# Reading an antibody interface on an ACT domain

An arginine sits on a strand of our target, an ACT domain-containing protein from Alphaproteobacteria. The starting antibody Fv meets it with both acidic and aromatic side chains, and the rest of the interface spreads over nearby strands, helices and loops. Every structure and binding outcome here comes from computation rather than experiment.

Target: MTWPANDSGATRNWLFLVEMEDGADALLRALGPFPAQGARVARMAMEVSGDIARLEVEANGLDEERAAYLRTRLQQLASVRSVAAGWR

Starting antibody: VH: QVQLVQSGAEVKKPGASVKVSCKASGYTFTDHDLNWMRQAPGQGLEWMGWIKPNSGLKTYADKFQGRVTFTLDTSISTAYMELSRLRSDDTAVYYCAREGFESLIFLLAFDIWGQGTLVTVSS VL: DVVMTQSPLSLPVTLGQPASISCRSSQSVLEFSGNSFLHWYLQKPGQSPQLLIYLASNRASGVPDRFSGSGSGTDFTLKISRVEAEDVGVYYCMQYDIGRSTFGQGTKLEIK

A model of the two together, with the target as the first chain:
């Protein structure tokens, strides 16, 4: 055993950075996966520049495995340019 | 084994258009976004824009807006950059590069680059 | 518009000696979860650029540990602890913010 398995299960306060098309449809599609994965959104903020919107989401209730899955689901959205996930 | 292979060098006259191809292999084409850059002889790198292969979502640098078009053929894992109304100062090596990612955070860094395509614009 | 300024633009170095390259941004580089979206590339003579350092301080795969990156905000540094002949080329920093990437002018490292 090279890594403690218990650390991978701990929940954290997660940050998501989602860059996507600017538009109401894109925003609504980007928000849906959060509650579907059990994320409790504590804060969100959005900036728009040209055709691209940057959405920051602070969420809790996620362990690393669920956060990685949520990131993958967001990245698969057609309107999403990129997704990063991290914690504080 | 992961690589981007670009089309060969081209010589064009002012006013013409050029279309450079960028074929991906060794990875799932739709998993990584692509960026286009150019480098005039003896000069630095200049970013031209990006395209997302899974949706066609794209952004062009302001300098090239209206003259550059990015397209895809996902069936052959290939991206294209077309630059129109060529001028002599468009003479450059054109590069495609893919964006990499690391675990939970994507890098927005270009981890694999094509070999470059020299486009020469002269009368 | 973000402007990335590298110094020096020309860097002659004796083999085996350290080298240091500065990259300064006209505004704070995007930071997310403690990571600055600032990257370094090396373009060896006659080659395509290759990723050297990502997110300010992380070495790309296959990059020797004599390369290191540091910095935050507007000031970033690439260091080579002992320059080897294969390190010759042009070094570029690049930042990302809101759908746009910007390169520095490049620093040409040469062996004197």

Numbering is sequential along each chain rather than by an antibody scheme. Antibody residues are labelled heavy-chain or light-chain, and all others belong to the target. Each step is compared with the parent sequence, the best design up to that point.

## CDR-H3 at Ala84

Step 1. Does heavy-chain I105D bind at least as well as the parent sequence?

Prediction: No, it falls short. The isoleucine rests against Ala84, while the aspartate variant has no reliable pose. Burying a charge beside a methyl group is probably costly.

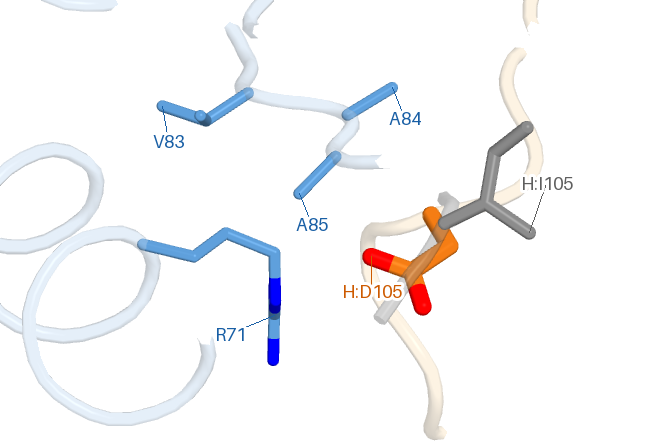
Heavy-chain I105D near Ala84 and Ala85, with the old side chain gray, the new one orange and target residues blue. These views use one predicted model apiece and draw its polar contacts as dashes; the text goes by what most predictions agree on, which may be fewer bonds.

## CDR-H2 around Arg81 and Glu21

Step 2. What does heavy-chain W50Q do to target engagement?

Prediction: Probably much weaker engagement. Tryptophan lies against Arg81, and with glutamine the antibody cannot be placed confidently. A small amide likely cannot replace the broad aromatic face that suits arginine.

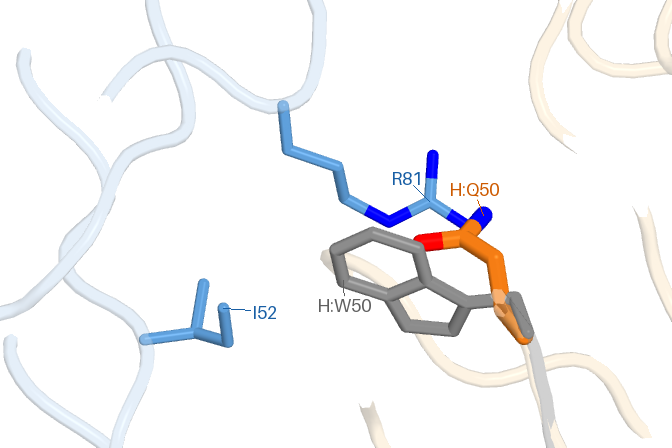
Heavy-chain W50Q overlaid on the parent pose, with Ile52 and Arg81.

Step 3. Does heavy-chain L57H make the association less stable?

Prediction: Yes, it becomes less stable. Leucine packs against Glu21, whereas histidine leaves the binding mode uncertain. A polar ring may fit this spot less well.

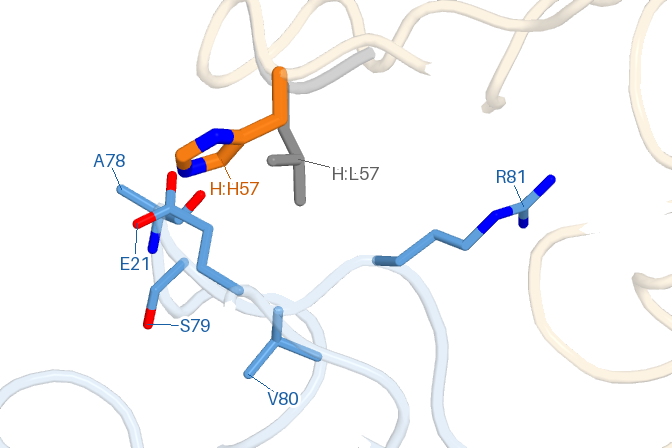
Heavy-chain L57H overlaid on the parent pose, near Glu21 and Ser79.

Step 4. What is the net effect of heavy-chain L57I?

Prediction: A large loss in binding. Isoleucine is just as hydrophobic, yet no dependable pose emerges. Its branch lies nearer the backbone, suggesting that leucine's fit against Glu21 depends on shape.

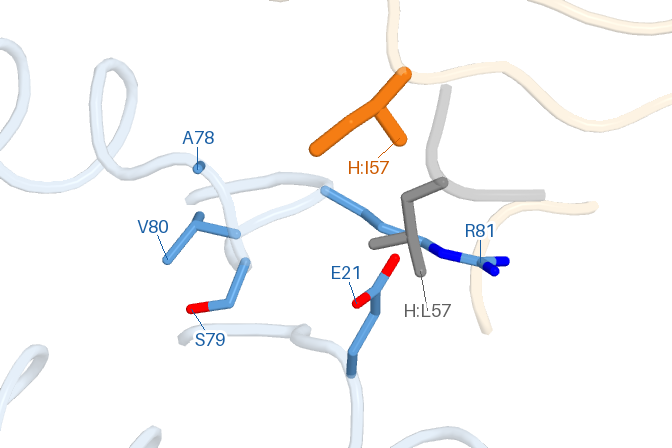
Heavy-chain L57I beside Glu21 and the stretch from Ala78 to Arg81.

Step 5. Does heavy-chain W50Q with heavy-chain K52F at least match the parent sequence?

Prediction: No, it falls far short. The tryptophan covers Arg81, and the lysine packs against Val80 and hydrogen-bonds to its backbone. The double mutant finds no convincing pose. Since W50Q alone does badly, the effect of K52F is unknown.

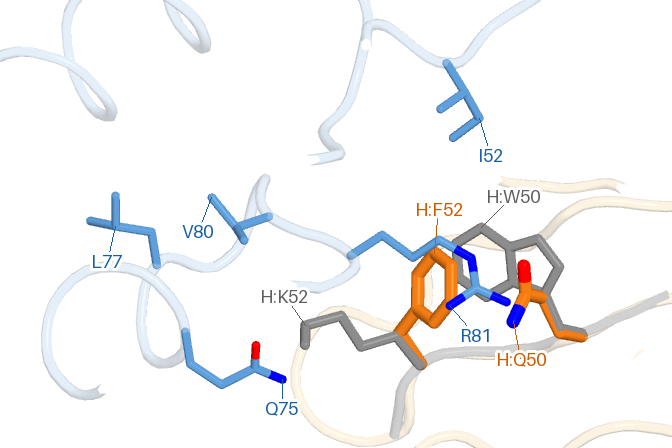
Heavy-chain W50Q and K52F overlaid on the parent pose, near Val80 and Arg81.

## The light-chain loops on the strands

Step 6. How does light-chain F32Y affect engagement?

Prediction: Engagement is probably far weaker. This CDR-L1 phenylalanine nestles among Leu15, Phe16, Leu17, Ala84 and Ala85. Tyrosine gives no trustworthy pose, perhaps because its hydroxyl lacks room or a partner in that nonpolar patch.

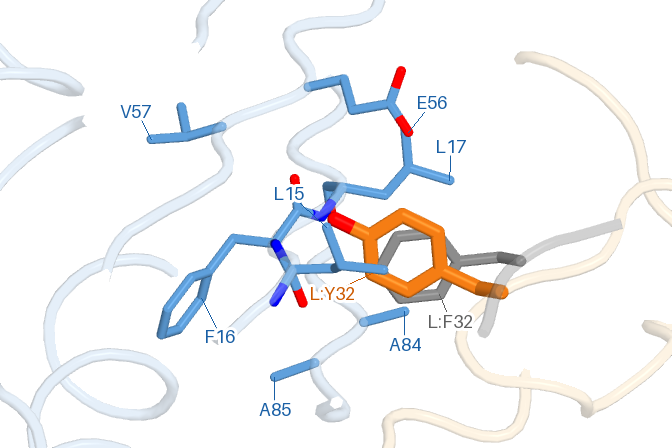
Light-chain F32Y among Leu15, Phe16, Leu17, Ala84 and Ala85.

Step 7. Does light-chain G99D destabilize the complex?

Prediction: Yes, severely. The CDR-L3 glycine only grazes Glu19 and Arg81, and the mutant's placement is unresolved. Aspartate might crowd the site, repel Glu19 or strain the loop, but the contacts cannot say which.

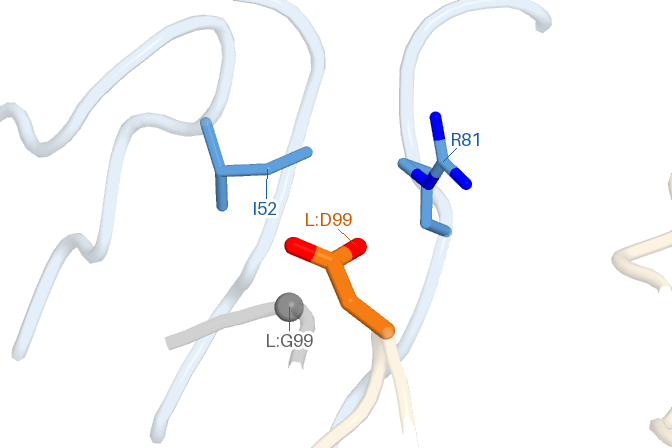
Light-chain G99D with Ile52 and Arg81.

## Arg71, the Leu15 patch and Arg54

Step 8. What is the net effect of heavy-chain S103P together with light-chain S33L?

Prediction: A gain in binding. Heavy-chain Ser103 in CDR-H3 just brushes Arg71, whereas the proline's backbone hydrogen-bonds to it. Light-chain Ser33 skims Gly86 and Trp87, whereas leucine packs against Leu15, Gly86 and Arg88.

Proline may steady its loop and leucine may bury more surface, though neither is tested alone. Elsewhere, light-chain Asp97 comes near the like-charged Glu19, and light-chain Ile98 loses its packing against Arg54. Both mutations enter the parent sequence.

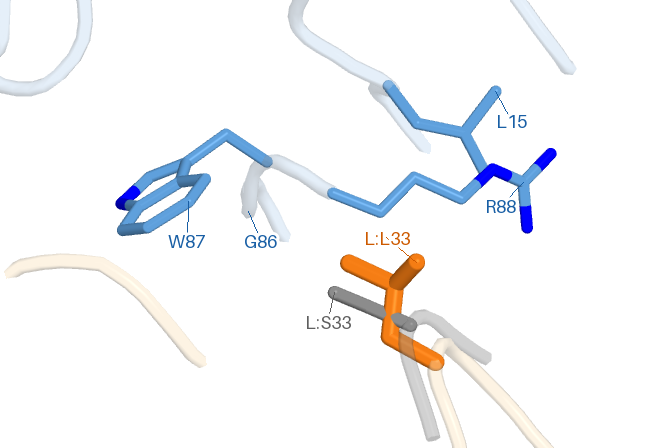
Light-chain S33L with Leu15, Gly86, Trp87 and Arg88.

Step 9. Is light-chain F32L at least as good as this parent sequence?

Prediction: No, it is far worse. Without the ring that spans Leu15, Phe16, Leu17, Ala84 and Ala85, no clear pose forms. Alongside the tyrosine result, this suggests the patch needs something large, flat and wholly nonpolar.

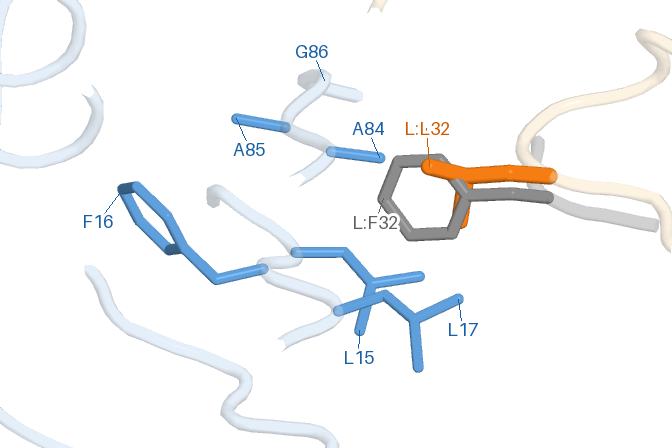
Light-chain F32L against Leu15 to Leu17 and Ala84 to Gly86.

Step 10. What does light-chain I98S mean for engagement?

Prediction: Probably stronger engagement. The CDR-L3 isoleucine now leans on Ile52, while serine hydrogen-bonds to Arg54. A small polar group seems a better neighbour for that arginine, and the mutation is kept.

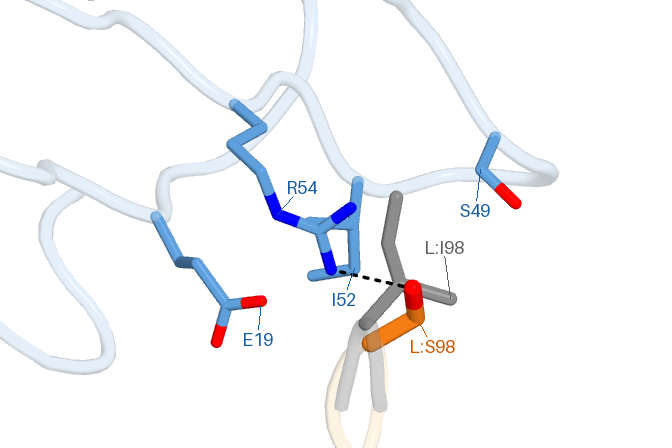
Light-chain I98S with Glu19, Ser49, Ile52 and Arg54.

## CDR-H3 between helix and strand

Step 11. Does heavy-chain I105L loosen the association?

Prediction: No, stability is about the same. In this parent sequence isoleucine makes only glancing contact with Arg71 and Ala84, and leucine packs against Trp3. The position appears to tolerate a nonpolar swap better than the charge in step 1. Isoleucine stays.

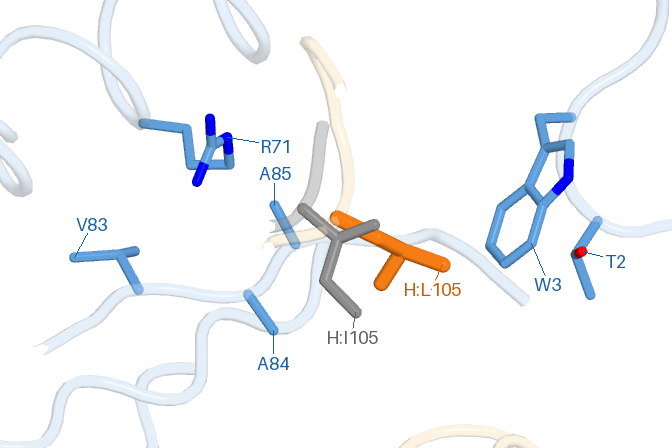
Heavy-chain I105L with Trp3, Arg71 and Ala84.

Step 12. On balance, what does heavy-chain F106D do to binding?

Prediction: A large net gain. The phenylalanine now sits only loosely by Arg71, Gln75 and Val83. Aspartate forms a salt bridge with Arg71 on the helix and packs against Ser82 on the strand. It also hydrogen-bonds to the Val83 backbone, including a main-chain pairing. This spot apparently rewards charge and hydrogen bonding over bulk. The mutation is carried forward.

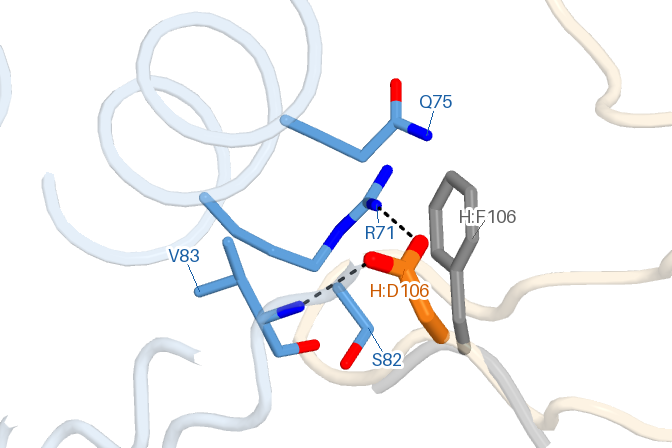
Heavy-chain F106D with Arg71, Gln75, Ser82 and Val83.

Step 13. Can heavy-chain L108R keep up with the parent sequence?

Prediction: No, it falls behind. Arginine retains leucine's packing against Ser82 and adds hydrogen bonds to Ser82 and the Arg81 backbone, but heavy-chain Lys52 stops packing against Val80. That loss, or extra positive charge near Arg81, may outweigh the new bonds.

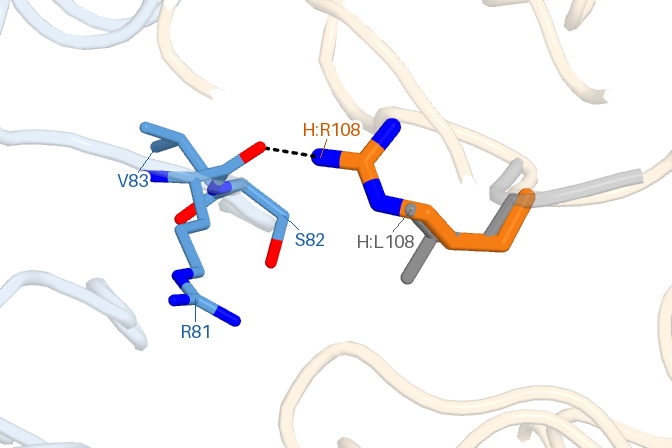
Heavy-chain L108R alongside Arg81, Ser82 and Val83.

## The Ala78 loop

Step 14. How does engagement respond to heavy-chain S55Y?

Prediction: Probably no real change. The CDR-H2 serine touches Ala78 and hydrogen-bonds to its backbone. Tyrosine gives up that bond and packs against Leu77 and Ala78, seemingly an even trade. Serine remains.

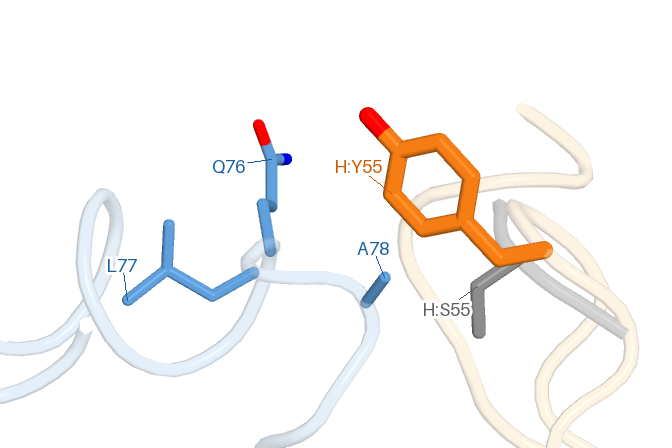
Heavy-chain S55Y beside Gln76, Leu77 and Ala78.

## Around Arg54 and Arg71

Step 15. Does light-chain S98N make the complex less stable?

Prediction: No, it is about as stable. Asparagine keeps the hydrogen bond to Arg54 and adds one to Ser49, with no evident benefit. A polar partner for Arg54 may be enough, and serine is retained.

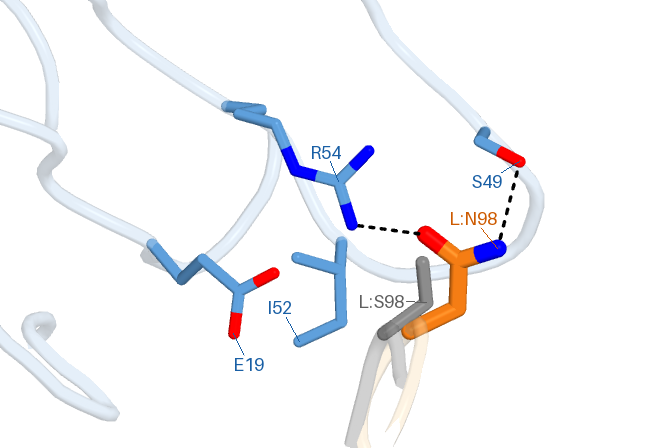
Light-chain S98N with Ser49, Ile52 and Arg54.

Step 16. What is the net result of heavy-chain D106L plus light-chain L30Y?

Prediction: A large loss in binding. Light-chain Leu30 hardly reaches Glu19 and Arg54, while tyrosine packs against Leu17 and Arg54 and hydrogen-bonds to Glu56. Heavy-chain Leu106, however, holds no consistent contact, giving up aspartate's links to Arg71, Ser82 and Val83.

Heavy-chain Leu104 also loses its packing and backbone bond with Ala85, and heavy-chain Ile105 leaves Ala84. A loosened CDR-H3 is a plausible cause, though the paired mutations cannot be judged separately.

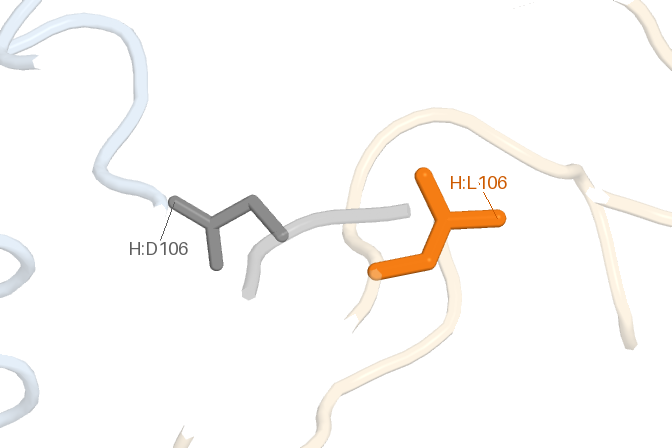
Heavy-chain D106L with the parent overlaid on the new pose and no target residue close enough to draw.

## The whole interface

The best design combines heavy-chain S103P and F106D with light-chain S33L and I98S. It has a confidently modelled interface and is predicted to bind far better than the start.

Its sequence: VH: QVQLVQSGAEVKKPGASVKVSCKASGYTFTDHDLNWMRQAPGQGLEWMGWIKPNSGLKTYADKFQGRVTFTLDTSISTAYMELSRLRSDDTAVYYCAREGFEPLIDLLAFDIWGQGTLVTVSS VL: DVVMTQSPLSLPVTLGQPASISCRSSQSVLEFLGNSFLHWYLQKPGQSPQLLIYLASNRASGVPDRFSGSGSGTDFTLKISRVEAEDVGVYYCMQYDSGRSTFGQGTKLEIK

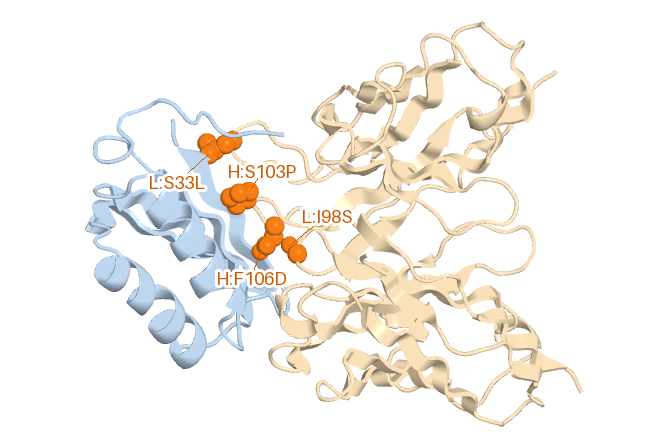
The final complex, with the target pale blue, the antibody pale orange and the mutated side chains as orange spheres.

The predictions favor acidic or polar partners for the site's arginines. Arg81 takes heavy-chain Asp33 and Glu99, along with the aromatic face of heavy-chain Trp50. Arg71 takes heavy-chain Asp106 and the backbone of heavy-chain Pro103. Arg54 takes light-chain Asp97 and a serine or asparagine at light-chain 98.

They also favor well-fitted nonpolar side chains: light-chain Phe32 and Leu33 around Leu15, heavy-chain Leu57 against Glu21, heavy-chain Leu104 between helix and strands, and isoleucine or leucine at heavy-chain 105.

They argue against aspartate at heavy-chain 105 or light-chain 99, glutamine at heavy-chain 50 and arginine at heavy-chain 108. At light-chain Phe32 and heavy-chain Leu57, even the conservative mutations tried are expected to weaken binding sharply.